# Fitting an antibody to a helical patch on a monooxygenase

A lysine reaches out from a helix of the target, an antibiotic biosynthesis monooxygenase from Actinomycetes, and meets aromatic and acidic side chains of an antibody Fv. It belongs to a largely helical site that mixes charged residues with small nonpolar patches.

Target sequence: MTAVTLMMLARIPEDGLPAFDTYENTVLPLLARYRGTLERRLRGTDDRTEIHLITFASEADYQAYRKDPERLAAAPGLQASRAEVEVFTVRDLG

Starting Fv: VH: QVQLQQSGPELVKPGVSVKISCKASGYTNKYYLMYWVKQRPGQGLEWIGWIYPYDGDTKYNEKFKGKATLTADTSSSTASMQLSSLTSEDSAVYFCARVVSPGMDYWGQGTSVTVSS VL: DIVLTQSPASLAVSLGQRATISCRASESLSAGDLNYLNWYQQKPGQPPKLLIYRASKLASGIPARFSGSGSRTDFTLTINPVEADDVATYYCQQQTPQSMTFGSGTKLEIK

Computed backbone of the complex, before any changes:
């Protein structure tokens, strides 16, 4: 099994932050169900961007997290925030 | 009002196939997994698999691979399960179900399939 | 696969008394402070009905005489007081995108 490292970048509109925060509070605890770890969580000083560094023990764990029923049920809230989210698979170069 | 309406009872002979439908109403169905569950008379509940209508992804309980095929049509808000090569072991009530939040789920009314010679 | 072992298989309880049903999981259902075990009620001819989620949270529309407790591998459903409408079979359940598992069921009757 090969660990997976991801970087998430979110760009959050001015009026979307409360909905985005509600979404994050719902889904980030779910990482632990799938051997996922939130290594870093950073927010821009203007509250308009957020960055996560996340690891999963395997690709299968990451794909399971993506299909978690509670995470899926939270998706309308993320959509309502109108945040633009990008996720990158990355390697740690030290 | 959220509802899952399943197709009616089936009485079929061994060796044929049957298709059970589950139509969702009251909200957009493509963003939630649709689960399928089997219950033989007087017995417990057994997971068959799920389908994610948004992208068509599926996961099957190994016991049902080759027996059940799950599909979804988002334009009609309908998920379907085909059961192939029916035997008496397939006689059961079949449920569709979905979770819309941690404390709220919806179940279809069940579809009875009876396989008799 | 996660196995859920439920006990007892059947239970007879007088009206107004307490009923207790146990569920043991073959591996921990905890992640952080949360415990991912659900309880369902099923009456003949009906689909299962969600009672308790996340081990201890009451589902929408369910009366407070139903409660759940437990963590990791050991979980309990309590019905107190038992009413006539509670005659049913009760299942513990867990689910992830990789599998969904039900306990074997506990049939509750009024004695």
């Amino acid at each position: 099994m090969t660990a997976v490292t991801l970087m998430m970048l979110a760009r959050i509109p001015e009026d979307g932050l409360p909905a985005f925060d509600t979404y994050e509070n719902t889904v980030l605890p779910l990482l632990a169900r799938y051997r996922g770890t939130l290594e870093r969580r950073l927010r821009g000083t203007d509250d308009r961007t957020e960055i996560h560094l996340i690891t999963f023990a395997s690709e299968a764990d990451y794909q399971a997290y993506r299909k978690d029923p509670e995470r899926l049920a939270a998706a309308p809230g993320l959509q309502a925030s109108r945040a633009e989210v990008e996720v990158f698979t990355v390697r740690d170069l030290g | 009002q959220v509802q899952l309406q399943q197709s009616g009872p089936e009485l079929v002979k061994p060796g044929v196939s049957v298709k059970i439908s589950c139509k969702a109403s009251g909200y957009t169905n493509k963003y939630y997994l649709m689960y399928w569950v089997k219950q033989r008379p007087g017995q417990g509940l057994e997971w068959i698999g799920w389908i994610y209508p948004y992208d068509g992804d599926t996961k099957y309980n190994e016991k049902f691979k080759g027996k059940a095929t799950l599909t979804a049509d988002t334009s009609s808000s309908t998920a379907s399960m085909q059961l192939s090569s029916l035997t008496s072991e397939d006689s059961a009530v079949y449920f569709c179900a979905r979770v819309v939040s941690p404390g709220m789920d919806y179940w279809g009314q069940g579809t009875s399939v009876t396989v008799s010679s | 696969d996660i196995v859920l072992t439920q006990s007892p298989a059947s239970l007879a309880v007088s009206l107004g008394q307490r009923a207790t049903i146990s569920c043991r999981a073959s591996e921990s259902l905890s992640a952080g402070d949360l415990n991912y075990l659900n309880w369902y009620q099923q009456k003949p001819g009906q689909p299962p009905k969600l009672l308790i989620y996340r081990a201890s949270k009451l589902a929408s529309g369910i009366p407070a005489r139903f409660s759940g407790s437990g963590s990791r591998t050991d979980f309990t459903l309590t019905i107190n007081p038992v009413e006539a409408d509670d005659v049913a079979t009760y299942y513990c359940q867990q689910q992830t995108p990789q599998s969904m598992t039900f306990g074997s069921g506990t049939k509750l009757e009024i004695k």

Nothing here is measured: structures and binding effects alike are computed predictions. H: and L: mark the binder's heavy and light chains, each numbered sequentially, and residues without a prefix belong to the target.

At the start, that lysine, K67, lies against H:W50 and H:Y52 and forms salt bridges with H:D55 and H:D57. The light chain covers R33 and Y34 and pairs L:R54 with E70. Each trial modifies the working design, the best so far.

## Trial 1

In H:Y35L/H:V99E/H:P102M, the original tyrosine grazes P69, the valine rests against it, and the proline lies on E70. What happens to predicted binding?

It likely drops sharply, and no reliable binding arrangement emerges. A glutamate beside nonpolar P69 and near acidic D68 and E70 may be costly, though the other replacements could share the blame.

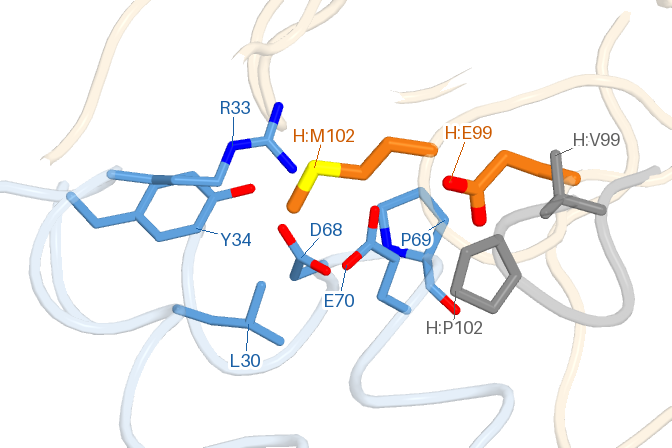
H:P102M and H:V99E on the earlier pose near L30, R33, Y34 and D68 to E70, with old side chains gray, new ones orange and target residues blue. The close-ups each come from a single predicted structure, whose polar contacts are dashed; the text follows the consensus of the predictions, so the two can differ.

## Trial 2

H:Y52D/H:P102R replaces a ring lying against K67 and L72, along with the proline on E70. Is the predicted binder stronger, weaker or unchanged?

Much weaker, with no dependable placement. Both new charges look complementary to nearby target residues, but they probably cannot make up for the close fit of the rings they replace.

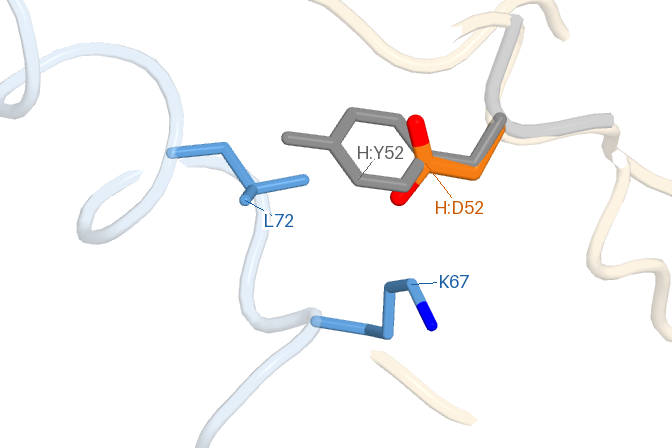
H:Y52D on the earlier pose, with K67 and L72.

## Trial 3

L:R54N exchanges the arginine that pairs with E70 in CDR-L2. Does it make the modelled binder stickier?

No, far less sticky, and the Fv's position becomes uncertain. Asparagine is shorter and neutral, so this lone replacement suggests that the salt bridge to E70 is an anchor.

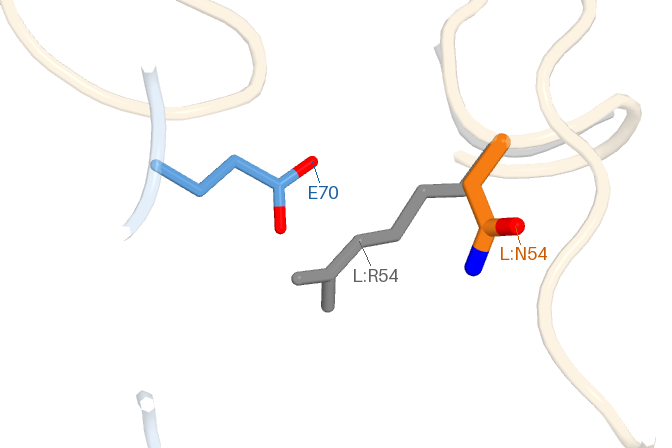
L:R54N on the earlier pose, with E70.

## Trial 4

H:S101G/L:Y36F alters a serine that brushes A73 and a tyrosine resting on L30 and R33. How is the computed bound state affected?

It is stabilised, and this becomes the working design. Both positions keep their contacts, and H:L33 now reaches P69. Phenylalanine may suit L30 and the hydrocarbon stem of R33 better without a hydroxyl, or glycine may relax CDR-H3; their effects cannot be separated.

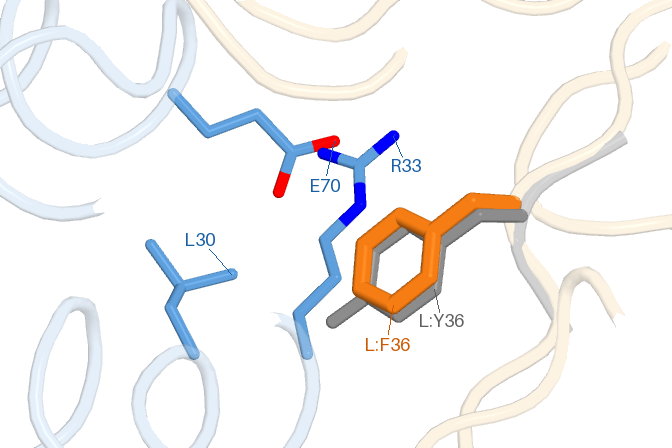
L:Y36F with L30, R33 and E70.

## Trial 5

H:N29S/H:V99A shortens residues that, in the working design, only skim P76 and A73 respectively. Is it a predicted improvement in binding?

No, a regression. Serine has no lasting contact with the target, while alanine still skims A73. Smaller side chains may give less support to the heavy-chain loops, but such faint contacts explain little.

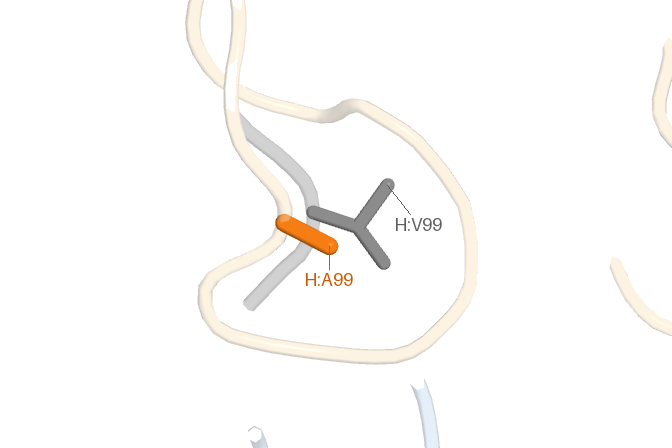
H:V99A, with no target residue close enough to draw.

## Trial 6

H:Y52K changes only the tyrosine against K67 and L72. Is this variant expected to bind more or less avidly than the working design?

Far less avidly, with no trustworthy fit. Lysine may repel K67, but the aspartate variant in trial 2 also fares badly. The likely common problem is trading a broad aromatic surface for a charge.

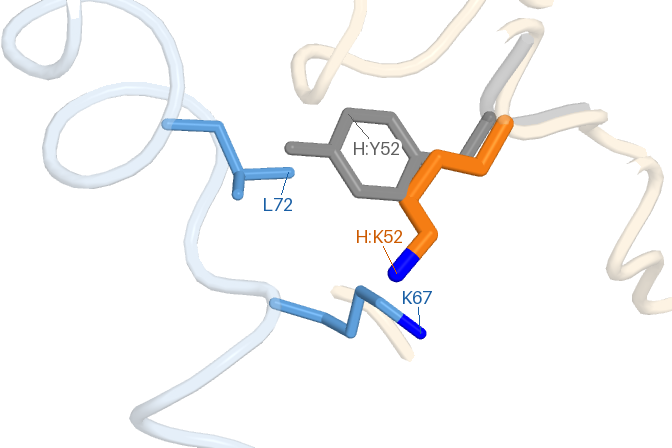
H:Y52K on the earlier pose, with K67 and L72.

## Trial 7

H:Y32F removes the hydroxyl from the CDR-H1 ring that sits on A73. What does predicted binding do?

It likely stays put, and the working design keeps its tyrosine. Phenylalanine sits on A73 too, suggesting that the hydroxyl adds little against alanine's methyl group.

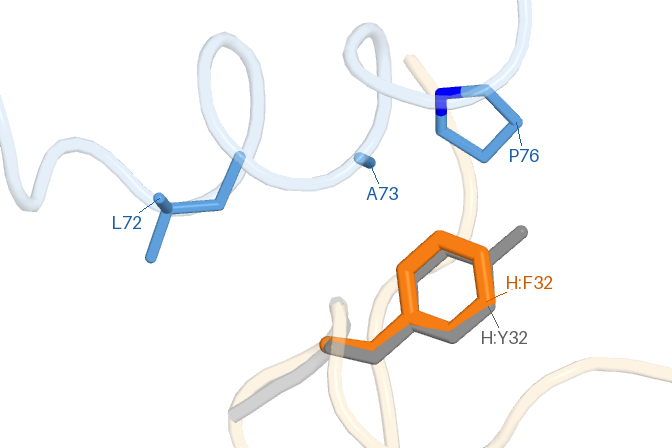
H:Y32F with L72, A73 and P76.

## Trial 8

H:V100Y/L:T96L/L:P97V replaces a valine just reaching A73, a threonine just reaching R33, and a proline nestled among Y34, A64, K67, D68 and P69. Which bin does the prediction fall in: stronger, weaker or no change?

Weaker, by a wide margin. H:Y100 settles onto A73, H:V99 meets P69 and L:Q98 meets A64, while L:L96 remains marginal at R33. However, L:V97 has no steady hold on the target. Losing that central contact probably outweighs the gains, although any of the replacements could contribute.

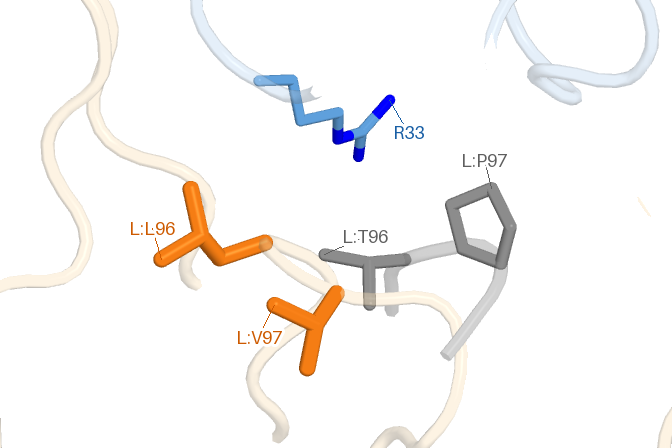
L:P97V and L:T96L near R33, with the old binder laid onto the new pose.

## Trial 9

L:G32F puts a ring on a CDR-L1 glycine that lightly touches target A32. Is the binder predicted to be stickier?

No, less sticky. The ring does lie against A32, and H:V99 gains contact with P69, but H:L33 and L:P97 both lose theirs with P69. Bulk at the rim may shift the Fv, or the loop may need glycine's flexibility.

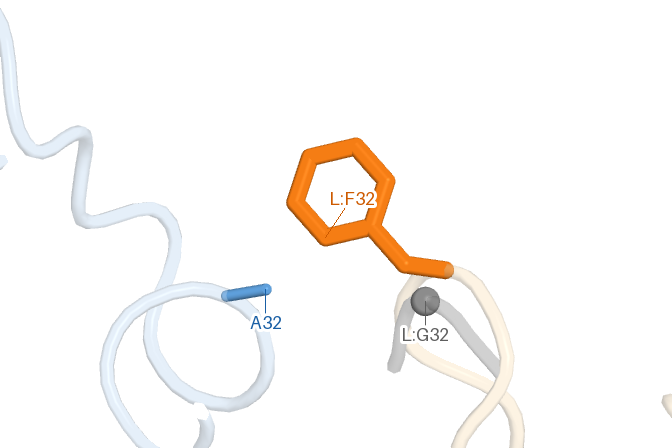
L:G32F with target A32.

## Trial 10

L:F36Y/L:T96W restores the hydroxyl on the ring against L30 and R33 and enlarges the threonine grazing R33. How would you describe the effect on the modelled bound state?

It is strongly destabilised, with no well-defined arrangement. The starting design accommodates L:Y36, so the likelier culprit is tryptophan crowding CDR-L3 near R33, though it is not tested alone.

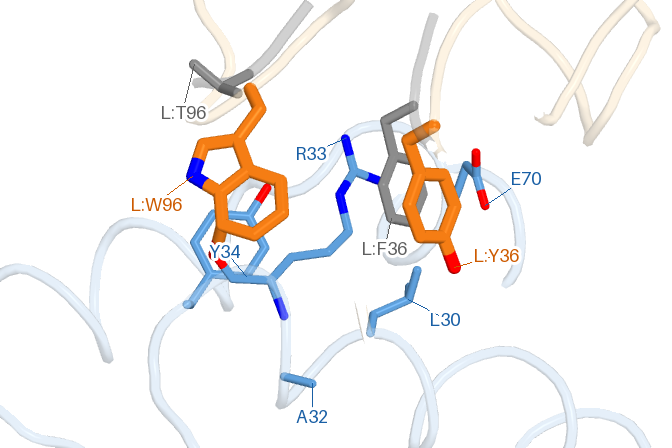
L:F36Y and L:T96W with L30, A32, R33, Y34 and E70.

## Trial 11

H:P102R, this time alone, replaces the CDR-H3 proline lying on E70. Does predicted binding improve?

No, it regresses severely, and the complex cannot be modelled reliably. Every variant without this proline, whether it carries arginine or methionine, fares poorly. The compact ring may set the loop's shape where a long side chain does not fit.

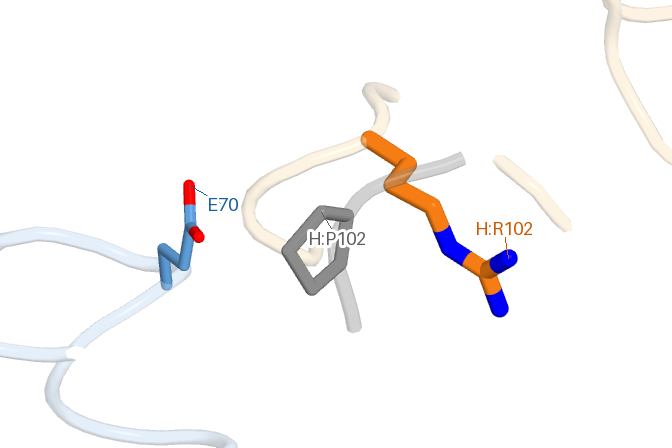
H:P102R with E70.

## Trial 12

H:L33R/L:F36Y changes the leucine touching P69 and L72 and the phenylalanine touching L30 and R33. Should we expect more avid or less avid binding?

Much less avid, with no credible placement. Arginine brings a charge to a nonpolar patch near K67, which plausibly costs more than the returning tyrosine does.

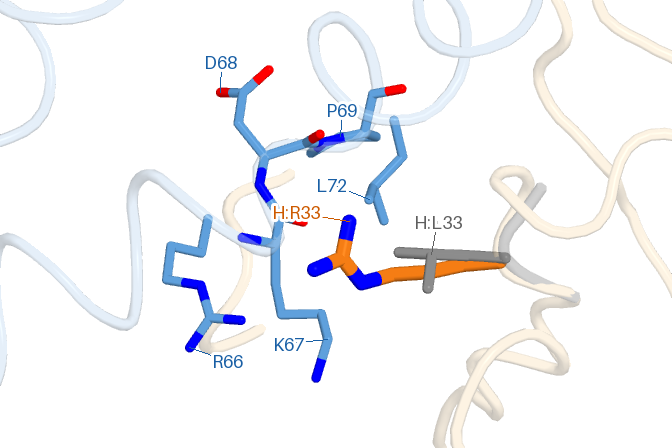
H:L33R on the earlier pose, with R66, K67, D68, P69 and L72.

## Trial 13

H:N29H/H:D57N alters an asparagine at the fringe of P76 and an aspartate paired with K67. Where does predicted binding go?

It likely falls steeply, and the binding geometry becomes uncertain. Asparagine keeps aspartate's shape but lacks its charge, which points to the lost salt bridge. The histidine may also matter.

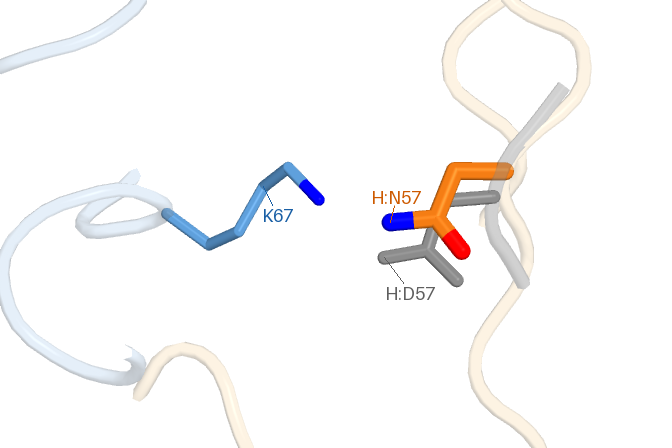
H:D57N on the earlier pose, with K67.

## Trial 14

H:Y32M swaps the ring on A73 for a flexible, sulfur-containing chain. Do you sort it as a predicted stronger binder, a weaker one, or no change?

A stronger binder, and it becomes the working design. Methionine stays on A73, while H:D57 draws closer against K67, H:V99 meets P69 and L:T96 meets Y34; H:L33 lets go of P69. Since tyrosine and phenylalanine perform alike, a slimmer, more pliable side chain may be what lets the Fv seat better.

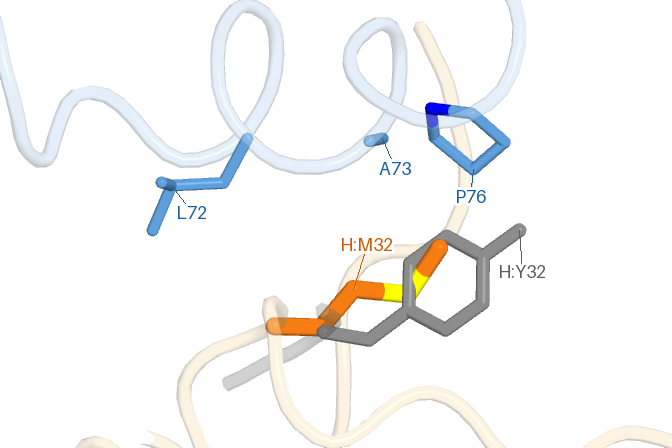
H:Y32M with L72, A73 and P76.

## Trial 15

L:Q95L/L:T96D/L:P97A rewrites part of CDR-L3. The glutamine makes a backbone hydrogen bond with R33, the threonine touches Y34, and the proline spans Y34, A64, K67, D68 and P69. Is the modelled result stickier?

Yes, stickier, and the working design takes all three replacements. L:L95 keeps the bond to R33 and adds contact with P69, while L:D96 stays against Y34. L:A97 gives up D68 and P69, holds Y34, A64 and K67, and gains a backbone hydrogen bond with Y34. H:D57 loses its snug fit against K67 but keeps the salt bridge.

Leucine may take over proline's cover of P69, while alanine frees the backbone without the branching of the valine in trial 8. No single replacement can claim the gain.

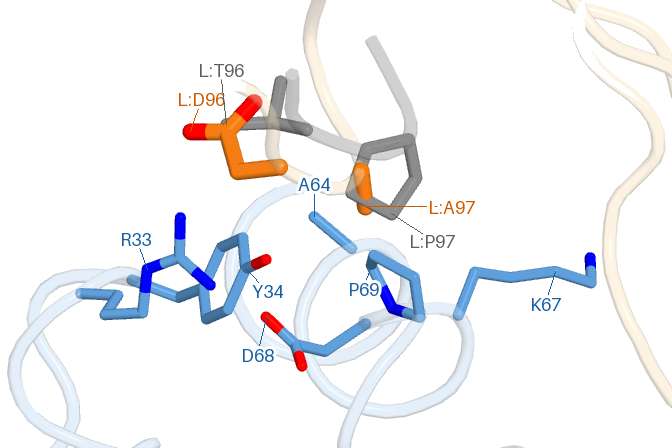
L:P97A and L:T96D with R33, Y34, A64, K67, D68 and P69.

## Trial 16

H:M32Y/H:V100A returns tyrosine in place of the methionine on A73 and trims a valine that only brushes A73. What is the impact on the predicted bound state?

It is destabilised. Both positions keep their contacts, and H:L33 and L:Q98 even reach P69 and Y34 respectively. The decline agrees with the preference for methionine in trial 14, though losing the valine may contribute.

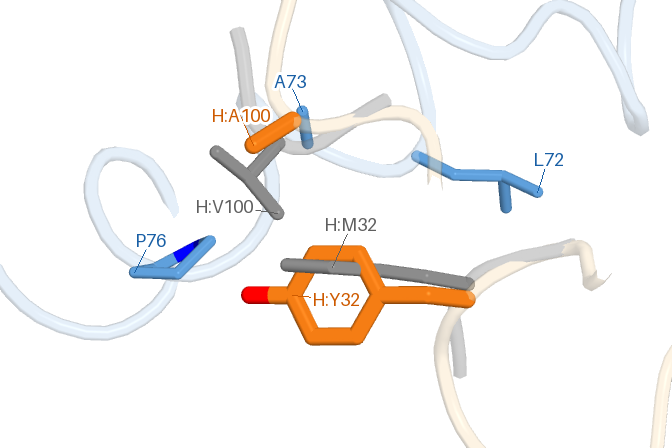
H:M32Y and H:V100A with L72, A73 and P76.

## Trial 17

H:D55F/L:L34R replaces an aspartate paired with K67 and a leucine at the edge of P29. Does this represent an improvement in computed binding?

No, a large regression, leaving no convincing complex. Phenylalanine cannot balance the charge of K67, and the new arginine may be unwelcome near R33. Either could be responsible.

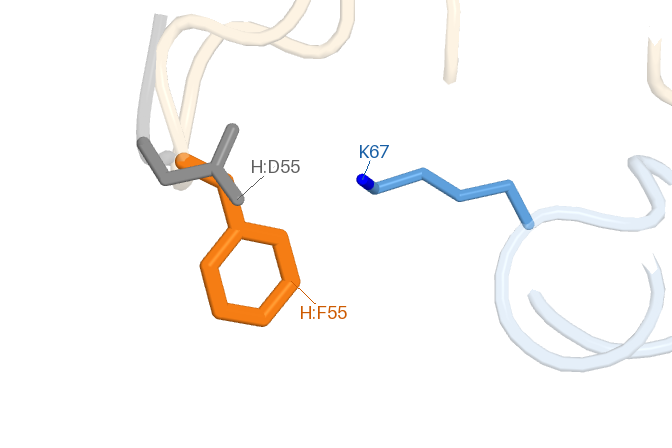
H:D55F on the earlier pose, with K67.

## What this target wants

The best design is that of trial 15, predicted to bind far better than the start, with a confidently modelled interface. It carries H:Y32M/H:S101G/L:Y36F/L:Q95L/L:T96D/L:P97A.

Final Fv: VH: QVQLQQSGPELVKPGVSVKISCKASGYTNKYMLMYWVKQRPGQGLEWIGWIYPYDGDTKYNEKFKGKATLTADTSSSTASMQLSSLTSEDSAVYFCARVVGPGMDYWGQGTSVTVSS VL: DIVLTQSPASLAVSLGQRATISCRASESLSAGDLNFLNWYQQKPGQPPKLLIYRASKLASGIPARFSGSGSRTDFTLTINPVEADDVATYYCQQLDAQSMTFGSGTKLEIK

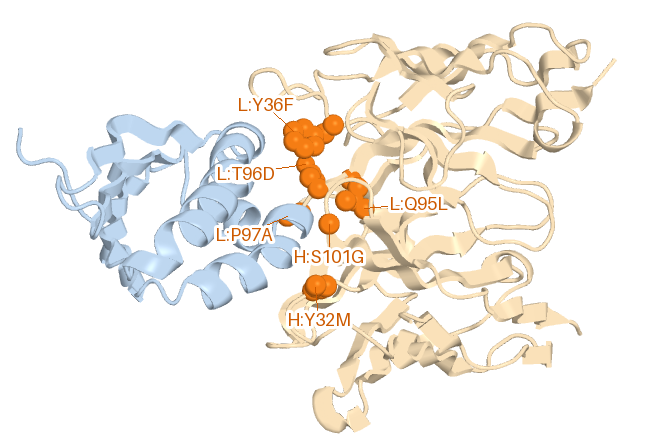
The final complex, with the target pale blue, the binder pale orange and side chains that differ from the start as orange spheres.

The predictions favor keeping K67 surrounded by the aromatic H:W50 and H:Y52 and the acidic H:D55 and H:D57. For E70, they favor a salt bridge from L:R54 and the compact H:P102 alongside.

Around these charges, nonpolar side chains do well: flexible H:M32 on A73, H:L33 on L72, H:V99 on P69, and L:F36 on L30 and R33. In CDR-L3, the favored combination is L:L95, L:D96 and a small L:A97, which covers P69 and Y34 and makes backbone hydrogen bonds with R33 and Y34.

The predictions argue against removing the salt bridges, putting charges at H:52 or H:102 and probably H:33 or H:99, and adding bulk at L:32 or probably L:96. Advice drawn from combined replacements is the least certain. Throughout, a new contact or an opposite charge seems to help only if the established fit survives.